The target was a helix-turn-helix transcriptional regulator from Sphingobacteriaceae.

Target sequence: MVSDLDRGILIQFGKRLKSLRQSKNLTLRKMALLCNVEYADIQRYETGKQNITLLSLAELAKALDVEPRELLDFRKFDTQST

Starting minibinder sequence: SEGVYRFMARVMRNIGRARASGRFERQPAEARRLARRARRLIQRIIKVDDKSPEGIALMAEYVAVGRRYLRAA

The predicted pose of the binder on its target:
């Protein structure tokens, strides 16, 4: 069911999420205090093991104090060009 | 400190769900004041070392505020 493209997108999103979180000097536990996304789910997103809903994306963007588009700024997820 | 983080996260989620559902406005004024204080404490807690004296004191204050919020809400 999950294609190689689908897994690649989840991995790239997870890498971008981790990069932004680390640039803000936030641990997973501290980030979970800033939004309605639990620690375990943030960890699964960062490792590409779980798909994300739009509402959870918005929660992560709020926690990081970034626009949602910044979380989607990775070149293998080509939604910004299409 | 793991248990403290789980408690802090639980309180923040409770406040967030109340705000999203519209129930927050119907909570007593004390509960709403405590929720605002809890959120301000979180903004300080995320910026300090958990094991520093300031970090320990802030988390202890949050636990007290959070317990009061859950009773008042």
């Amino acid at each position: 069911m999950v294609s190689d493209l689908d897994r690649g997108i989840l991995i790239q999103f997870g890498k971008r999420l981790k990069s932004l979180r680390q640039s803000k000097n936030l641990t997973l536990r501290k980030m979970a205090l800033l939004c309605n996304v639990e620690y375990a789910d943030i960890q699964r997103y960062e490792t590409g093991k779980q798909n994300i809903t739009l509402l959870s994306l918005a929660e992560l963007a709020k926690a990081l104090d970034v626009e949602p588009r910044e979380l989607l700024d990775f070149r293998k997820f080509d939604t910004q060009s299409t | 400190s793991e248990g403290v983080y789980r408690f802090m996260a639980r309180v923040m989620r409770n406040i967030g769900r109340a705000r999203a559902s519209g129930r927050f406005e119907r909570q007593p004024a004390e509960a709403r004041r405590l929720a605002r204080r809890a959120r301000r404490l979180i903004q300080r807690i995320i910026k300090v070392d958990d094991k520093s004296p300031e970090g320990i004191a802030l988390m202890a204050e949050y636990v007290a505020v959070g317990r009061r919020y859950l009773r008042a809400a």

All structures and binding outcomes here were computed, not measured.

The first candidate carried the binder mutations Y5W and I42V. Y5, in helix 1, had rested against target R29, K30 and L33, and I42, in helix 2, against L33. The prediction: probably a better binder. Both new residues kept those partners, although binder D50 lost its salt bridge to target K30. The larger ring may have covered the patch better, but neither mutation was tested alone. This became the working design.

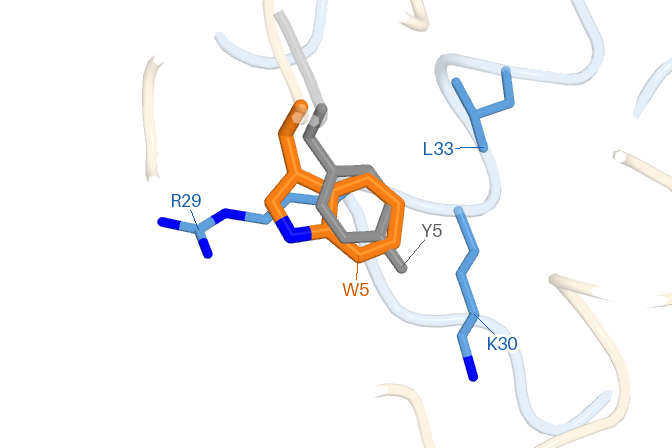
Y5W beside target R29, K30 and L33, with the old side chain gray, the new one orange and target residues blue. Throughout, dashed lines are the polar contacts of just the one model drawn; the text goes by what most predictions agree on, which may be fewer bonds.

I45T and D50E changed a helix 2 residue that grazed target K30 and L33 and a loop residue that grazed K30. The pair left the modelled hold looser than the working design's. E50 formed a salt bridge with K30, but T45 no longer reached L33, suggesting that the charge pair could not make up for lost hydrophobic surface.

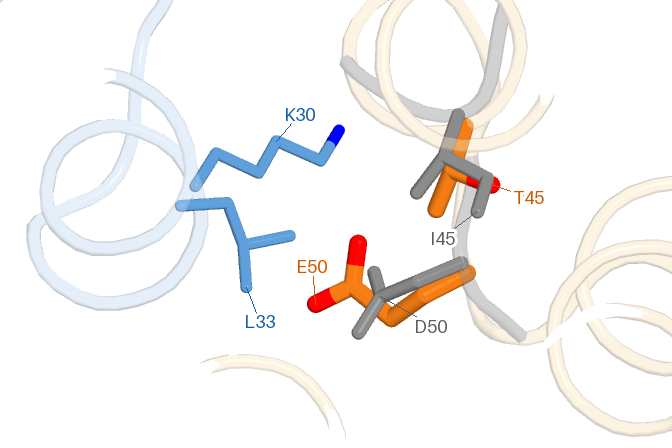
D50E and I45T with target K30 and L33.

R13T came with V48L. Binder R13 had leaned on target N36 and E38, while V48 made a backbone hydrogen bond to target K30. With both mutations in place, the binder was expected to bind worse. The hydrogen bond survived, but T13 only brushed N36, so its shorter reach was the likelier cause.

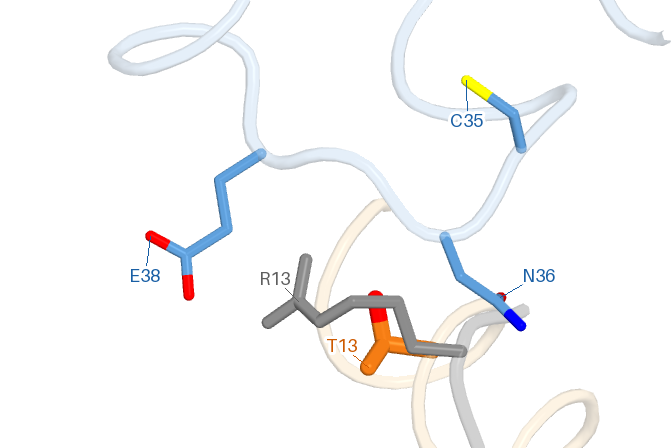
R13T near target C35, N36 and E38.

A9V and I45D replaced residues in light contact with the target, A9 with A32 and L33, and I45 with K30 and L33. Following these mutations, predicted binding was greatly reduced, and no reliable complex emerged. Crowding by valine or a charge beside the target's leucine could have been responsible.

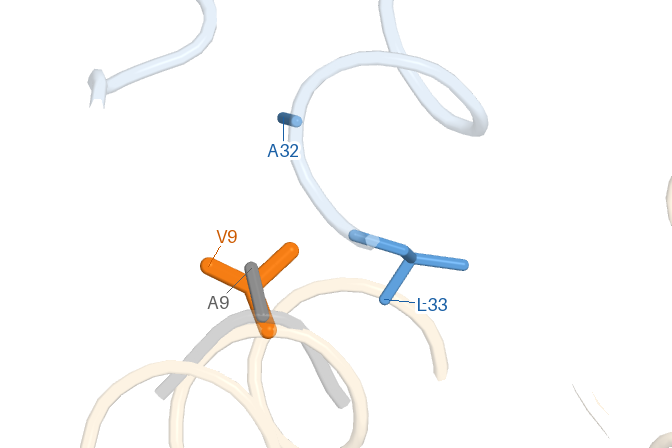
A9V beside target A32 and L33.

M8W and V48Q altered the methionine lying against target L33 and the loop residue hydrogen-bonded to target K30. The working design was predicted to remain much the better binder. The candidate could not be placed with confidence. Tryptophan may have been too bulky, though its effect was not isolated.

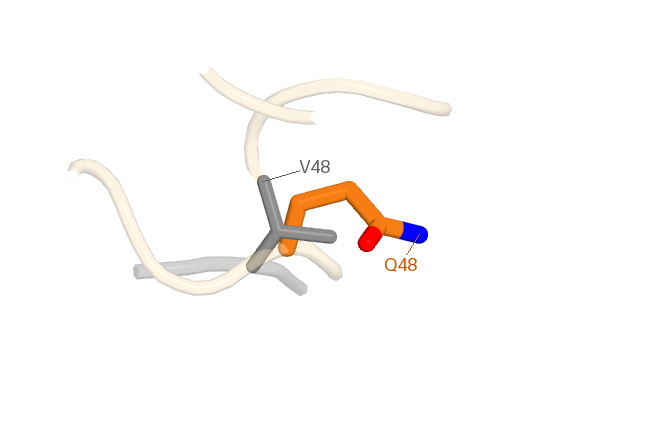
V48Q, with no target residue close enough to be drawn.

I45E changed only the isoleucine that skimmed target K30 and L33. In the computational screen, it was predicted to weaken binding sharply. E45 kept a faint contact with K30, formed no salt bridge and lost L33. Despite the nearby lysine, this position seemed to favor a nonpolar side chain.

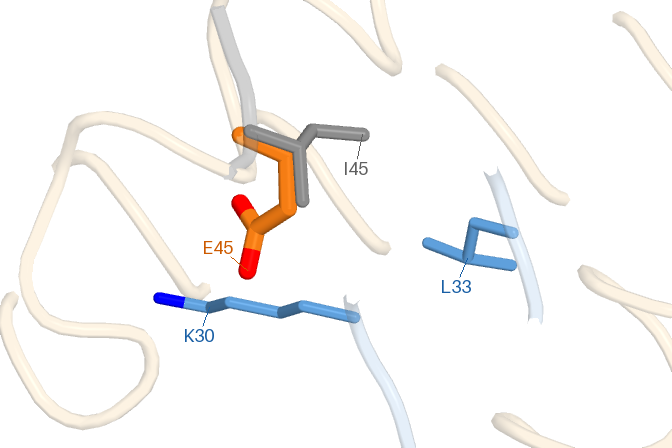
I45E with target K30 and L33.

V42L enlarged a binder side chain that sat against target L33. The computed verdict: probably a much worse binder. L42 still met L33, so the contacts did not explain the drop. Leucine's shape may have fitted less well than that of the beta-branched valine.

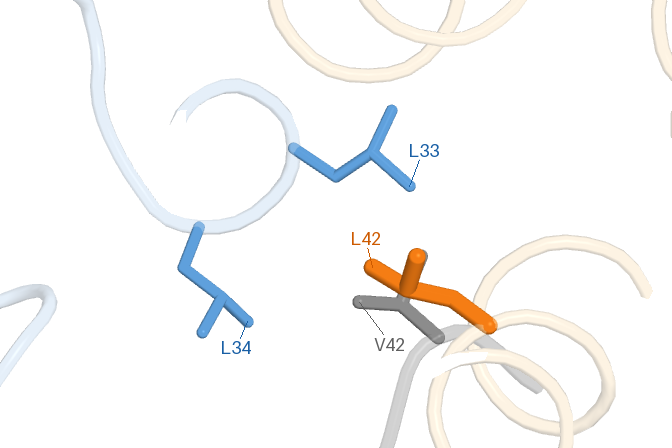
V42L beside target L33 and L34.

I45Q put a neutral amide where isoleucine had lightly touched target K30 and L33. It left the predicted grip looser than the working design's. Q45 brushed only K30, while binder D50 regained its salt bridge to that lysine. Losing L33 again seemed costly, and the milder decline than with glutamate suggested that negative charge added a further penalty.

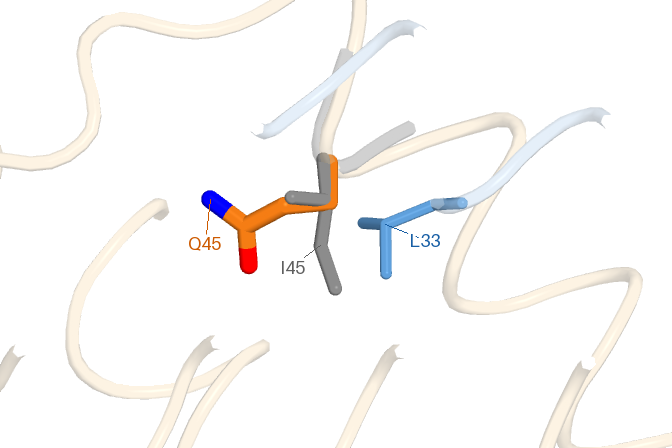
I45Q near target L33.

W5D replaced the ring spanning target R29, K30 and L33 with a short acid. With it in place, the binder plausibly bound far worse, according to the calculation. No dependable binding arrangement was found. Any attraction to the target's two basic residues apparently could not replace broad aromatic packing.

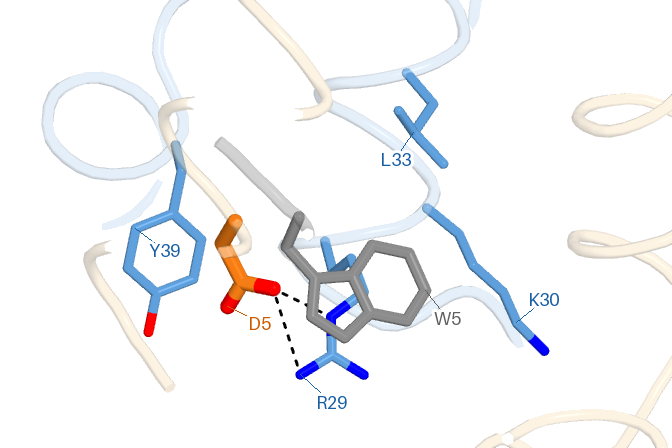
W5D with target R29, K30, L33 and Y39.

R17Y was combined with I46S. Binder R17 had just reached target N36, whereas I46 nestled among target L26, K30 and L34. After these mutations, computed binding fell steeply, and the binder's position was uncertain. A small polar serine probably could not cover the two leucines, although R17Y may have contributed.

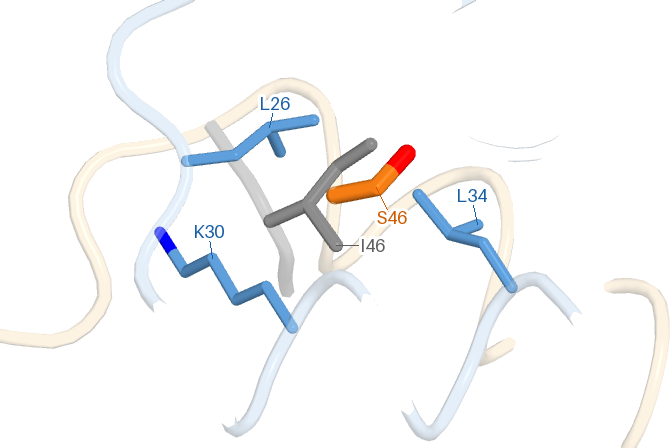
I46S among target L26, K30 and L34.

W5Q placed an uncharged polar residue where tryptophan had covered target R29, K30 and L33. The working design was expected to outperform this candidate by a wide margin. As with aspartate, no trustworthy complex resulted, which pointed to loss of the ring as the shared problem.

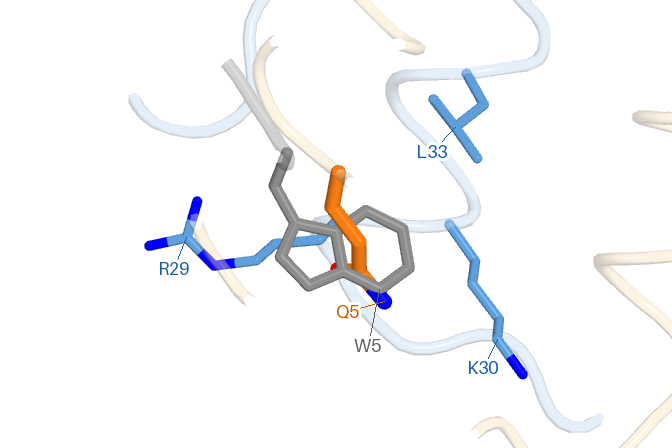
W5Q beside target R29, K30 and L33.

M8R and V42S changed two binder residues that met target L33 from different helices. The pair was predicted to weaken binding severely, and the binder had no clear placement. A charge and a hydroxyl presumably made poor surroundings for the leucine, but their effects could not be separated.

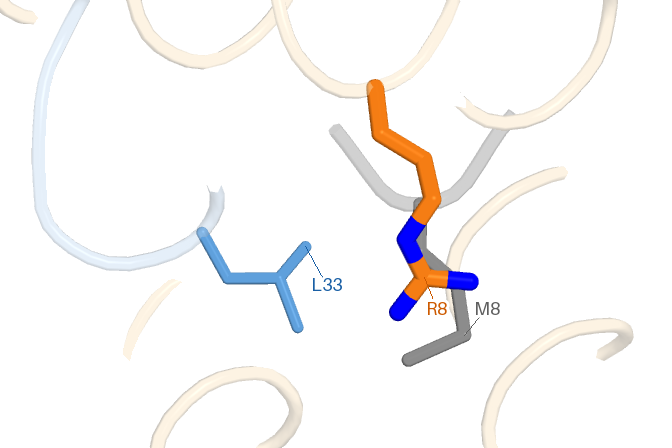
M8R next to target L33.

E2W and I46E replaced the glutamate salt-bridged to target R29 and the isoleucine set against target L26, K30 and L34. The prediction: probably a far poorer binder. No convincing bound structure was obtained. Removing the charge pair, placing an acid among leucines, or both could have explained this.

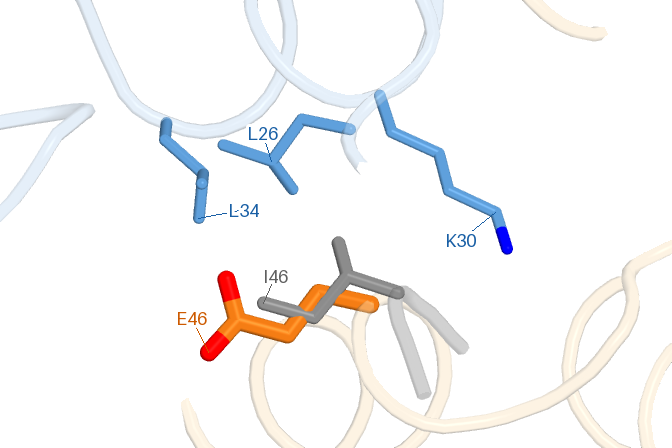
I46E with target L26, K30 and L34.

R13K and I46L were conservative swaps at residues contacting target N36 and E38, and target L26, K30 and L34, respectively. They loosened the modelled hold relative to the working design. K13 kept N36 and formed a salt bridge with E38, while L46 kept K30 and L34 but lost L26. That loss may have outweighed the new charge pair.

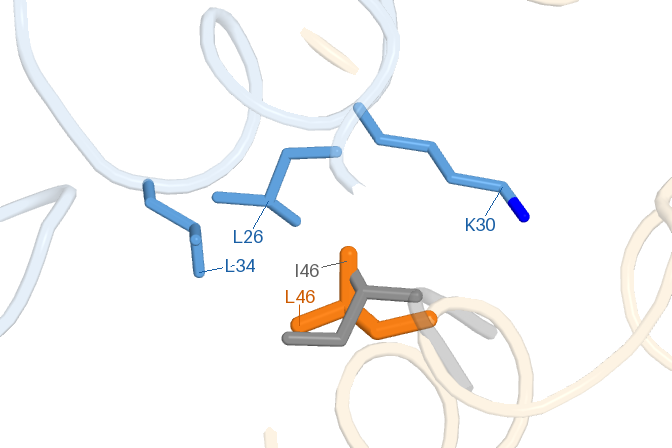
I46L among target L26, K30 and L34.

D50L put a hydrophobic residue at the loop position that grazed target K30. With leucine there, the binder was expected to bind much worse. L50 actually made fuller contact with K30, so the contacts offered no explanation. An acid may have better suited the loop or the lysine's charge.

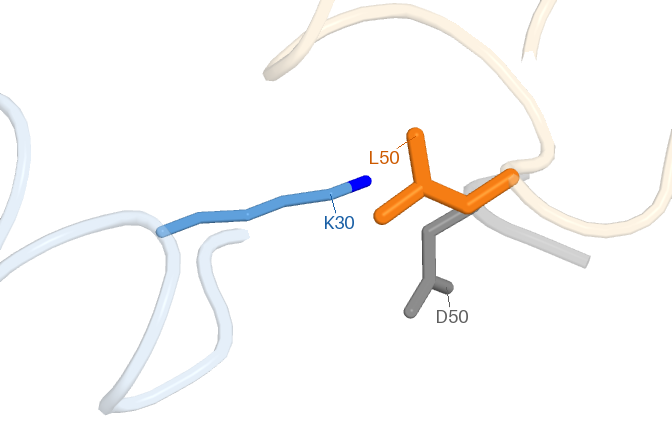
D50L beside target K30.

Y62H altered a residue in binder helix 3 that had no consistent contact with the target. Following this mutation, predicted binding was enhanced. H62 made no lasting contact either, but binder M12 now settled against target L33. The benefit was probably indirect, perhaps through a small shift among the binder's helices. This candidate became the working design.

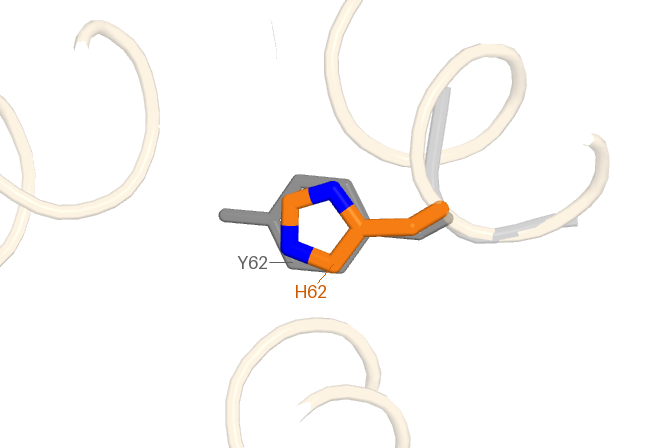
Y62H, with no target residue near enough to be drawn.

I46D introduced a short acid where isoleucine had pressed against target L26, K30 and L34. The new working design was predicted to be the far better binder. D46 only skimmed those residues, and binder M12 lost its contact with target L33. Aspartate was likely too short and too polar for this patch.

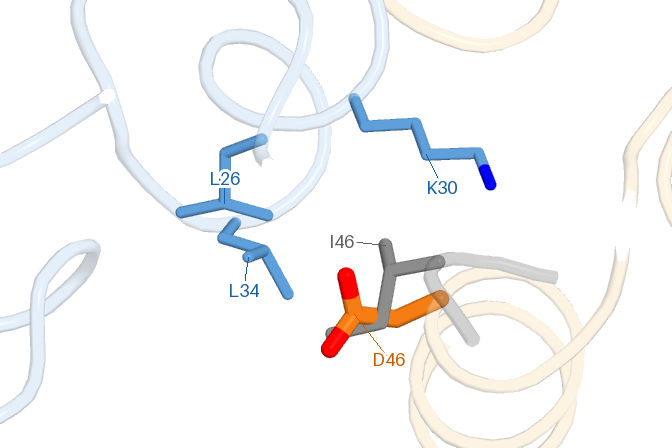
I46D with target L26, K30 and L34.

V42L was paired with V48Q. In the working design, V42 now lay against both target L33 and L34, and V48 held its backbone hydrogen bond to target K30. The screen predicted that the pair would weaken binding greatly. Q48 kept the bond, but L42 lost L34 and binder M12 lost L33. Since V42L alone had fared badly earlier, leucine was the likelier cause.

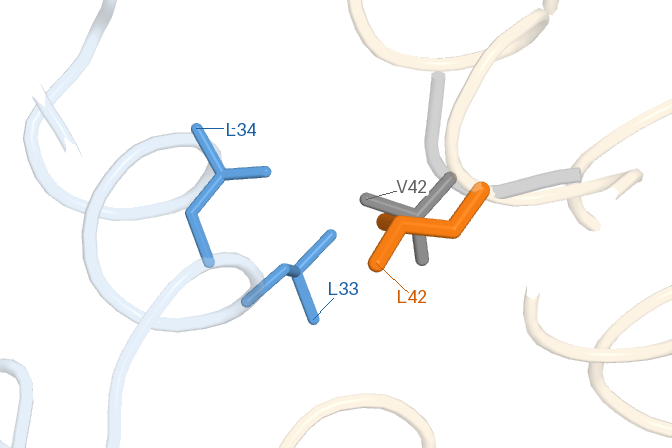
V42L near target L33 and L34.

The best design overall carried Y5W, I42V and Y62H. It was predicted to bind far better than the starting design, with a confidently modelled interface.

Final sequence: SEGVWRFMARVMRNIGRARASGRFERQPAEARRLARRARRLVQRIIKVDDKSPEGIALMAEHVAVGRRYLRAA

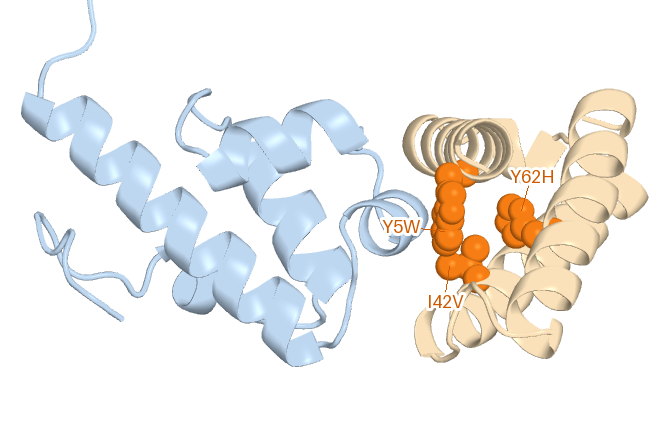
The final complex, with the target pale blue, the binder pale orange and the side chains changed by Y5W, I42V and Y62H as orange spheres.

The predictions favored close hydrophobic cover of target L26, L33 and L34. On the binder, this meant an aromatic ring at position 5 across target R29, K30 and L33, methionines at 8 and 12 against L33, a compact valine at 42, and isoleucines at 45 and 46. Around that core, the best design kept E2 paired with target R29, a long R13 reaching target N36 and E38, and the backbone hydrogen bond from V48 to target K30. Aspartate was preferred to leucine at binder position 50 and, away from the interface, histidine to tyrosine at 62.

The predictions disfavored polar or acidic replacements at binder positions 5, 45 and 46, as well as leucine at 42. Candidates that gained a salt bridge while giving up contact with one of the target's leucines were consistently predicted to bind worse.